Notes on a Nanobody Designed Against a HicA-Family Toxin

The target was a HicA-family toxin from Chitinophaga, part of a type II toxin-antitoxin system; the chain used may be one domain of the full protein. HicA toxins are generally small RNA-cutting enzymes held in check by a partner antitoxin. The binder was a nanobody, a single antibody domain that usually meets its target through three loops, CDR1 to CDR3. Everything said here about structure or outcome came from a model's prediction, and nothing was measured at the bench.

Target sequence: MNNLSSSGVSLDTFRSFLLSKGFQFRFIPGGFEKWARPGKDRPVIIRMYQDPVPQFIVRTALRGILLRQEELQAFIDQELA
Starting nanobody: QVQLVESGGGSVQPGESLRLSCQASGRTFRIIGGAWYRQAPGKQRELVARILPRGGILYGDSAWGRFTISRDNTRNTVYLQMTSLNVEDTAVYYCNGKLASVDDPRDRREYWGRGTQVTVSS

Folding the sequences together gives this model.
Amino acid sequence: MNNLSSSGVSLDTFRSFLLSKGFQFRFIPGGFEKWARPGKDRPVIIRMYQDPVPQFIVRTALRGILLRQEELQAFIDQELA
Amino acid sequence: QVQLVESGGGSVQPGESLRLSCQASGRTFRIIGGAWYRQAPGKQRELVARILPRGGILYGDSAWGRFTISRDNTRNTVYLQMTSLNVEDTAVYYCNGKLASVDDPRDRREYWGRGTQVTVSS
């Protein structure tokens, strides 16, 4: 069974995914982290210490940066292999 | 039992360099990822740098261009190389390590070091 849809994505895996897509990390106050890249995408903002990143948050973030769930799942499958 | 042992802190003058080390003790767990945080008096703890299990690196705003995080798997150690230090870098630096059991790599734990003081003053 694919755990992505039921439990979310580990924080380090999601960070690695964002790096693979050209996003850059910045700290922001309040225990959040901001990920941005050149272009028209919205920044991704997630909690710095919430692990795993809940599936709702992952889905919302992907929609905001115009990436599909299947792309993240492929990244997860490749990282686990 | 595993412990994170920090070393390399101390007092230096502005412009000088320091290398902080964070080593996981024993042979039961290995470091698969790590981070350095710092907390100056009167300020909130902040991320300085993090190295992810797959080698991706995050730098906090304070570390840009001056600090480098690295990992040496043979020594089970995470390093923070600090250059061009200034007074604003004075803080207690904390190691945060993500460790995996050698016997069961799915058994992953996160530990904090006790901190090491870095003081930059003229």

Residues are numbered sequentially along each chain as shown, not by an antibody numbering scheme. The starting design had no reliable placement on the toxin: the model offered no arrangement that could be trusted, so no contact could be assigned to any of its residues. It served as the first baseline. Each design below made one replacement in the current baseline, and a design became the new baseline only if it ranked higher.

1. The first design made the replacement L52F in CDR2, the binder's second loop. It ranked lower than the baseline, which stayed as it was. Phenylalanine is larger than leucine and aromatic, but both are nonpolar. Neither the old nor the new side chain had a trustworthy position on the toxin, so the contacts could not explain the loss.

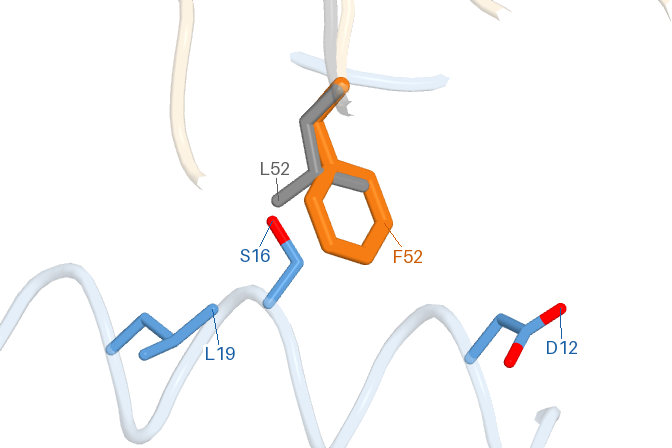
The replacement L52F, with the old binder laid onto the new pose: old side chain gray, new one orange, and target residues D12, S16 and L19 blue. The close-ups each come from a single predicted structure, whose polar contacts are dashed; the discussion ignores those that don't recur across predictions.

2. The same binder position was then given a different nonpolar side chain, L52I. This too was expected to hurt binding, and the baseline was kept. Isoleucine has the same atoms as leucine but branches closer to the backbone. With no dependable pose before or after, the reason for this predicted loss stayed open.

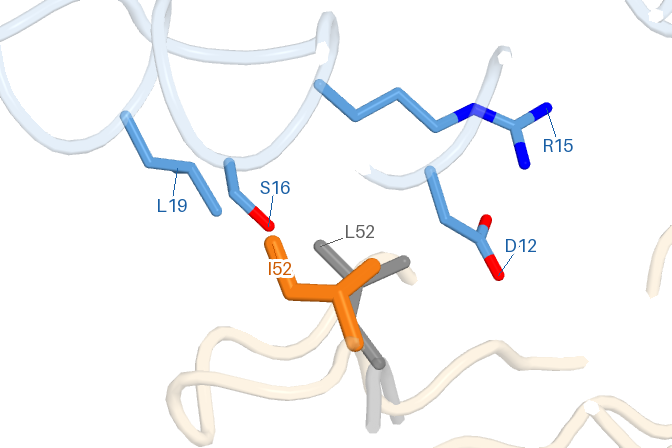
The replacement L52I in the binder, shown with target residues D12, R15, S16 and L19.

3. Next came R54A, also in CDR2, which trimmed a long, positively charged side chain to a small, nonpolar one. Predicted binding was about the same, and the baseline did not change. Arginine had no assigned partner on the toxin in this baseline, and alanine gained none. The result therefore described position 54 only in a binder whose placement was still unsettled.

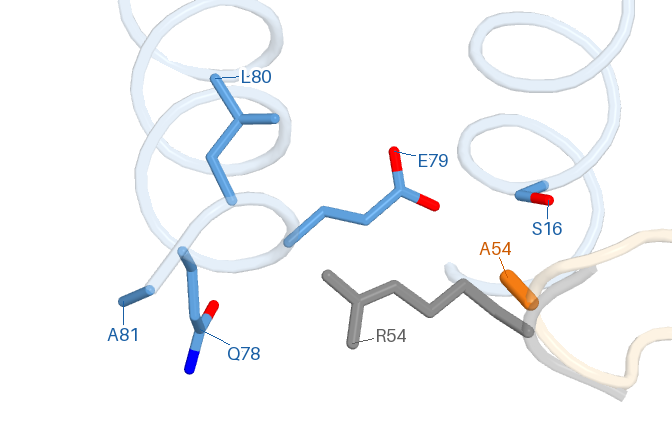
The replacement R54A in the binder, shown with target residues S16, Q78, E79, L80 and A81.

4. L58Y replaced a leucine near the end of CDR2 with tyrosine. It was predicted to boost binding by a large margin and became the new baseline. L58 had had no dependable position; Y58 was modelled hydrogen-bonded to the target's R15 and packed against the target's L19, F25 and W35. A likely reason is that tyrosine offers both an aromatic face for nonpolar neighbors and a polar group, whereas leucine offers only nonpolar surface.

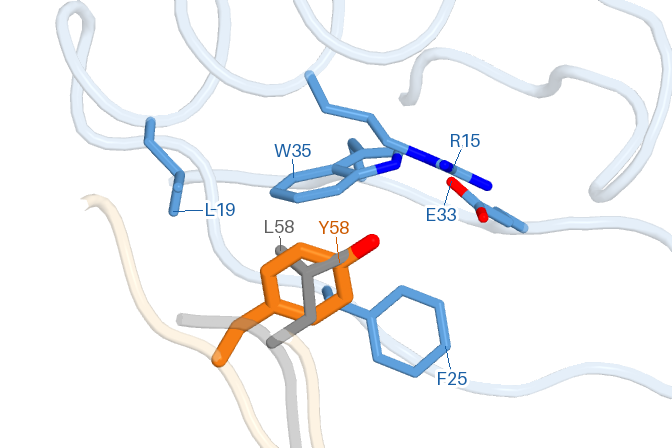
The replacement L58Y in the binder, shown with target residues R15, L19, F25, E33 and W35.

5. With Y58 in place, P53R put a long, positive side chain in the middle of CDR2. The design ranked lower, so P53 was retained. In the baseline, P53 had rested against the target's D12. R53 instead formed a salt bridge with the target's E79, a sensible pairing of opposite charges. Elsewhere, however, the binder's R54 lost its hydrogen bond to the backbone of the target's F75, and the binder's K98 lost its salt bridge with D12. A close approach of like charges, the binder's E110 and the target's D51, also disappeared. The new charge pair may simply not have made up for the contacts lost.

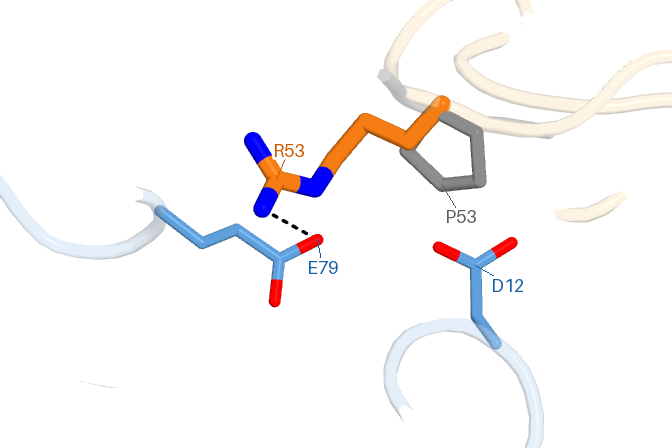
The replacement P53R in the binder, shown with target residues D12 and E79.

6. P53S tried a small, polar side chain at the same position. This one brought a predicted gain and was carried forward as the baseline, now holding Y58 and S53. Where P53 had only packed against the target's D12, S53 hydrogen-bonded to it through both its backbone and its side chain. Proline has no polar side chain to offer, which probably accounts for part of the difference. The salt bridge between the binder's K98 and D12 was lost, yet the design still came out ahead.

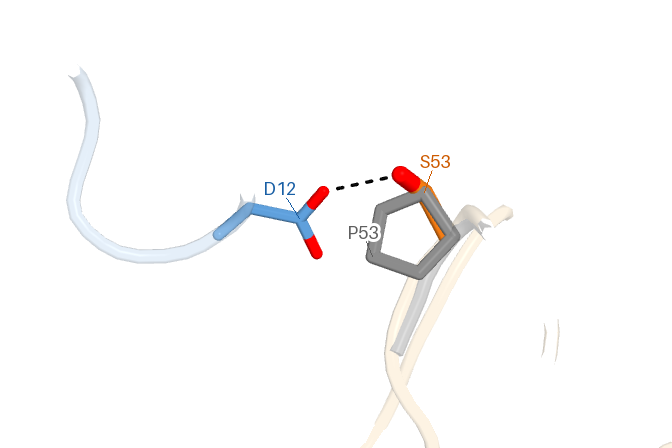
The replacement P53S in the binder, shown with target residue D12.

7. G56Y gave a bulky aromatic side chain to a CDR2 position that had none. The design ranked higher and became the baseline, with Y58, S53 and Y56 together. G56 had made only slight contact with the target's L19; Y56 lay against the target's S16, L19, S20 and F75. The added aromatic surface plausibly helped. Other contacts shifted too: the binder's R54 gained a hydrogen bond to the backbone of the target's I76, and Y58 now packed against R15. In exchange, the binder's Y37, Q44 and E46 lost contacts with the target's M48, G30 and F27.

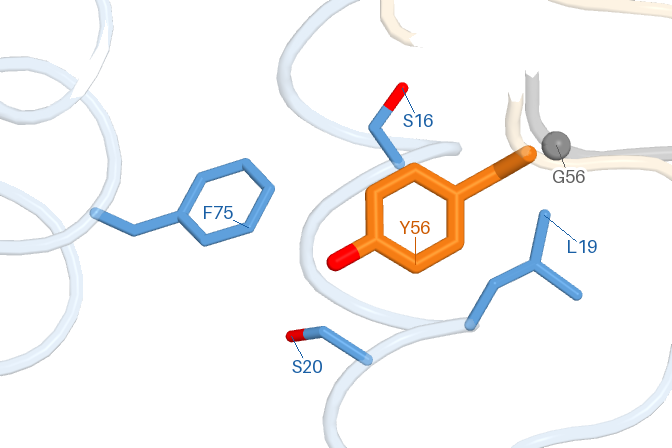
The replacement G56Y in the binder, shown with target residues S16, L19, S20 and F75.

8. R54E reversed the charge at a CDR2 position that now had a settled place. It was predicted to diminish binding greatly, and the baseline stood. R54 had hydrogen-bonded to the backbone of the target's F75 and I76, packed against F75 and E79, and formed a salt bridge with E79. E54 hydrogen-bonded to the target's T13 and S16 instead, but it still lay against E79. Two negative charges side by side would be expected to repel, a probable cause of the loss. The binder's K98 regained its salt bridge with D12, while S53 lost its side-chain hydrogen bond there.

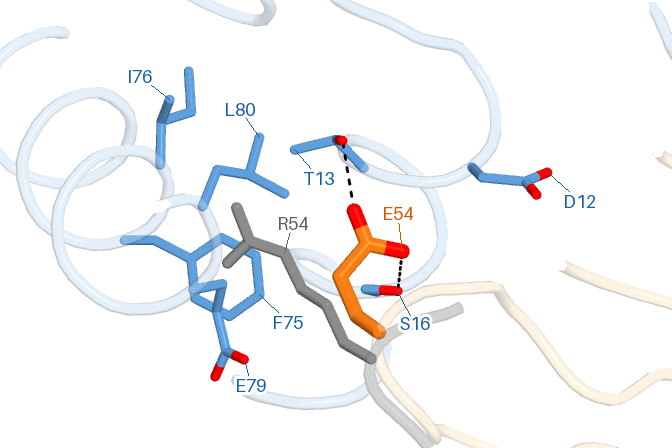
The replacement R54E in the binder, shown with target residues D12, T13, S16, F75, I76, E79 and L80.

9. Y56W exchanged one aromatic side chain for a larger one. The predicted loss was large, and Y56 remained in the baseline. W56 still packed against the target's S16, L19 and S20, but no longer against F75. The binder's R54 also lost its hydrogen bond to the backbone of I76, although Y37 again touched M48. Tryptophan's extra bulk may have fitted less well here; being aromatic was evidently not enough.

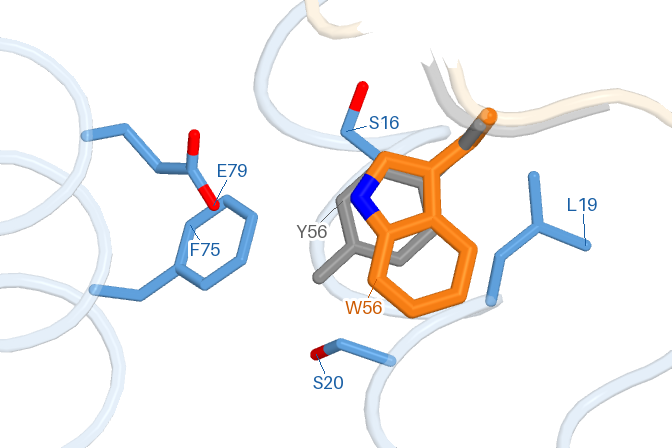
The replacement Y56W in the binder, shown with target residues S16, L19, S20, F75 and E79.

10. R50D reversed the charge at the start of CDR2. Predicted binding was essentially unchanged, so the baseline was kept. R50 had sat close to the target's R15, a pairing of like charges; D50 made only slight contact with it. Removing that clash might have been expected to help, but the new aspartate formed no salt bridge, and the binder's E110 came close to the target's D51, another like-charge pair.

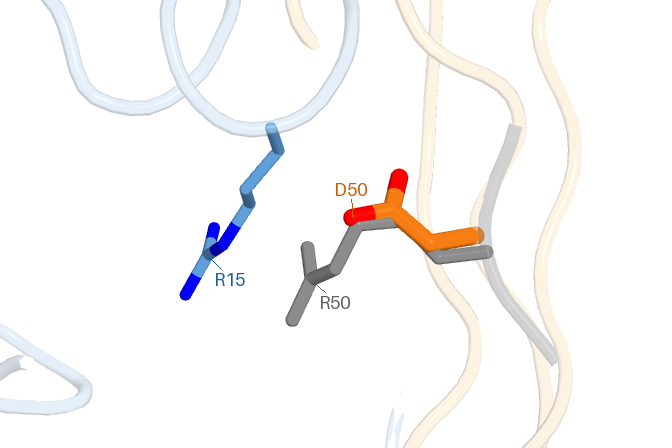
The replacement R50D in the binder, shown with target residue R15.

11. S53L exchanged the small, polar serine for a larger, nonpolar side chain. It ranked far lower, and S53 stayed. Both of serine's hydrogen bonds to the target's D12 vanished, and L53 held no lasting contact with the toxin. Leucine cannot hydrogen-bond through its side chain, which fits the result. The binder's K98 formed a salt bridge with D12, but R54 lost its hydrogen bond to the backbone of I76.

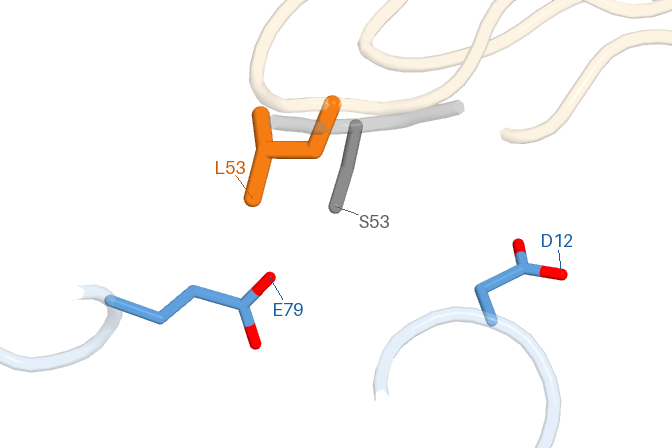
The replacement S53L in the binder, shown with target residues D12 and E79.

12. S53G removed the side chain at that position altogether. This was expected to hurt binding badly, and the baseline was unchanged. G53 kept the backbone hydrogen bond to the target's D12 and lost only the one made by serine's side chain. No other listed contact changed, so this design gave the cleanest evidence that the small polar group mattered, though glycine's added flexibility could also have played a part.

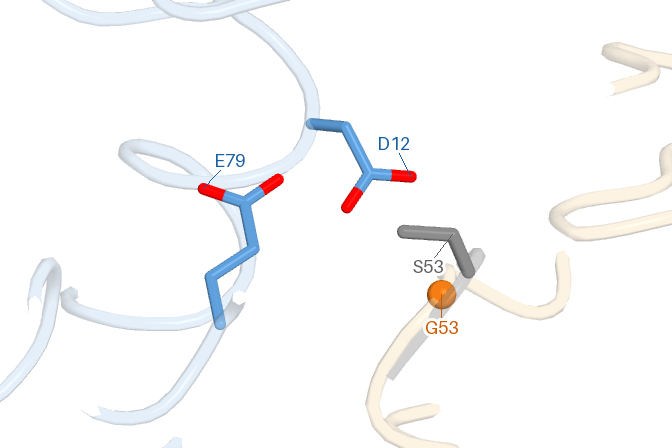
The replacement S53G in the binder, shown with target residues D12 and E79.

13. S53N kept a polar side chain but made it larger. A large predicted loss followed, and S53 was retained once more. N53 settled into no lasting contact with the toxin, so both hydrogen bonds to the target's D12 were gone. As with leucine, K98 paired with D12 and R54 lost its bond to the backbone of I76. Polarity alone did not preserve the contact; asparagine's greater size may have been the obstacle.

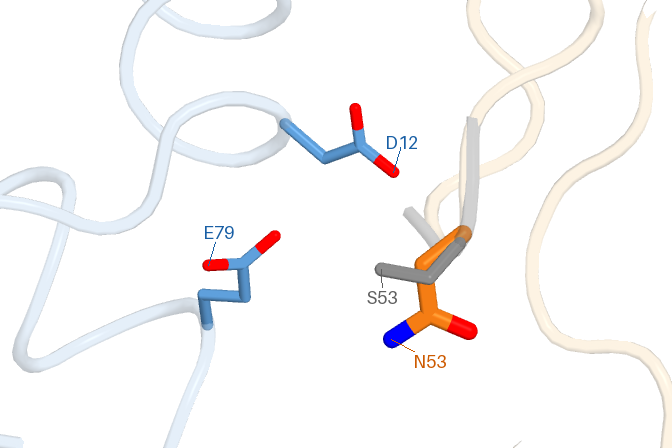
The replacement S53N in the binder, shown with target residues D12 and E79.

14. R54S swapped the long, charged arginine for a short, neutral serine. The design ranked far lower than the baseline, which kept R54. S54 hydrogen-bonded to the target's S16, but the salt bridge with E79 and the contacts with F75 and I76 were lost. The damage spread: S53 lost both bonds to D12, and Y56 no longer packed against F75. New contacts from the binder's Y37, E46 and K98 did not compensate. Serine is probably too short, and lacks the charge, to do arginine's work here.

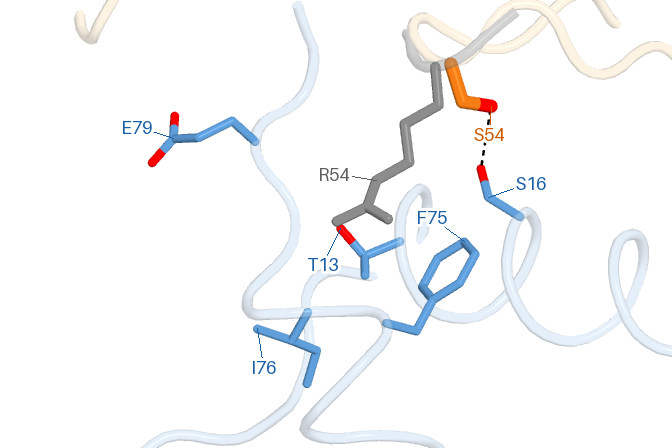
The replacement R54S in the binder, shown with target residues T13, S16, F75, I76 and E79.

15. K98H moved to CDR3, the binder's third loop. It made no real difference to predicted binding, and the baseline stayed. K98 had only grazed the target's D51, while H98 packed against D12. Three further contacts appeared, from the binder's Y37, R50 and W112 to the target's M48, R15 and Y49, and R54 lost its hydrogen bond to the backbone of I76. Gains and losses may have roughly canceled.

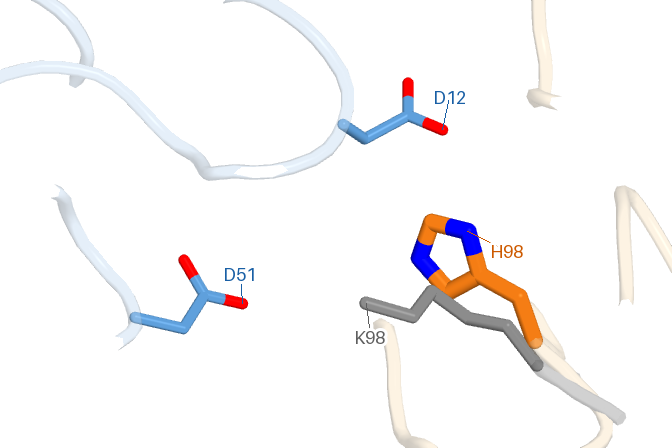
The replacement K98H in the binder, shown with target residues D12 and D51.

16. Y58S cut the tyrosine at position 58 down to a small, polar side chain. Binding was predicted to fall sharply, so Y58 was kept. S58 still touched the target's L19 and F25, but contact with R15 and W35 was lost. The binder's R50 gained a salt bridge with the target's E33 and packed against R15, without rescuing the design. The loss of aromatic surface is the likeliest explanation.

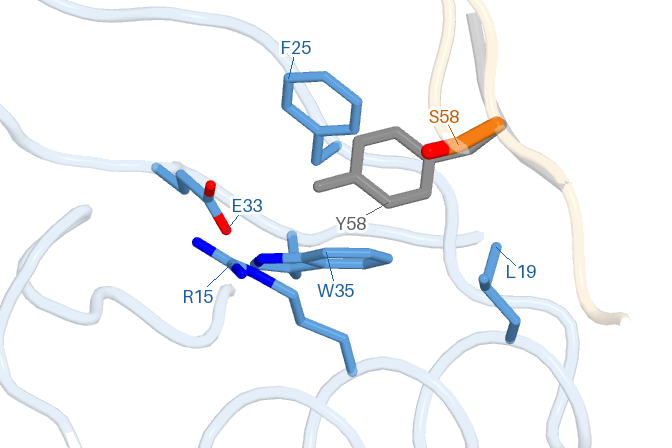
The replacement Y58S in the binder, shown with target residues R15, L19, F25, E33 and W35.

17. Y56R replaced an aromatic side chain with a long, positive one. It was another large predicted loss, and the baseline held. Y56 had packed against the target's S16, L19, S20 and F75; with R56, the model no longer gave a placement to rely on. Arginine may be a poor substitute for aromatic surface here, but without a dependable pose the contacts cannot show why.

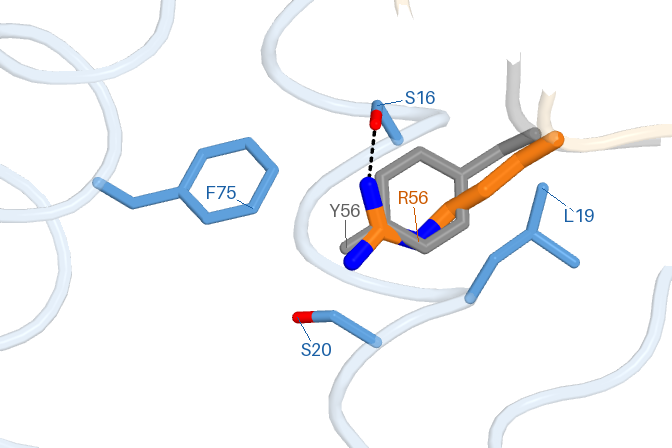
The replacement Y56R in the binder, shown with target residues S16, L19, S20 and F75.

The best design overall was the seventh, which carried L58Y, P53S and G56Y and ranked far higher than the starting design. Its modelled interface was a confident one, though whether it truly binds is unknown.

Final nanobody: QVQLVESGGGSVQPGESLRLSCQASGRTFRIIGGAWYRQAPGKQRELVARILSRGYIYYGDSAWGRFTISRDNTRNTVYLQMTSLNVEDTAVYYCNGKLASVDDPRDRREYWGRGTQVTVSS

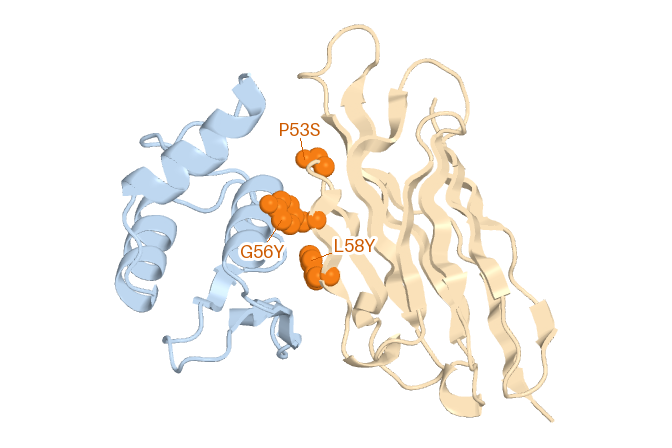
The whole final complex, with the target pale blue, the binder pale orange, and the side chains that differ from the start shown as orange spheres.

What this target wants from a binder, as far as the predictions go, is a CDR2 that carries most of the interface. Position 58 favored tyrosine, set against the target's R15, L19, F25 and W35; leucine and serine both ranked far lower. Position 56 also favored tyrosine, against S16, L19, S20 and F75. Glycine offered too little there, and neither tryptophan's bulk nor arginine's charge was a good substitute.

Position 53 favored a small side chain that can hydrogen-bond to the target's D12. Proline, glycine, leucine, asparagine and arginine all ranked lower, though arginine was tried before Y56 was present. Position 54 favored a long, positive side chain that reaches E79 and the backbone of F75 and I76. Glutamate and serine were costly once the pose was settled; alanine had made no difference before that.

At position 52, the final model placed leucine against D12, R15 and S16. Phenylalanine and isoleucine both ranked lower, but only in the starting design, so that preference is less certain. Positions 50 and 98 tolerated the single change tried at each.

The predictions advise against putting a negative charge beside E79, shrinking the tyrosines, or enlarging S53. They also caution against judging a design by one new contact: salt bridges appeared in several designs that ranked lower, and the hydrogen bond from R54 to I76 was lost in K98H at no predicted cost.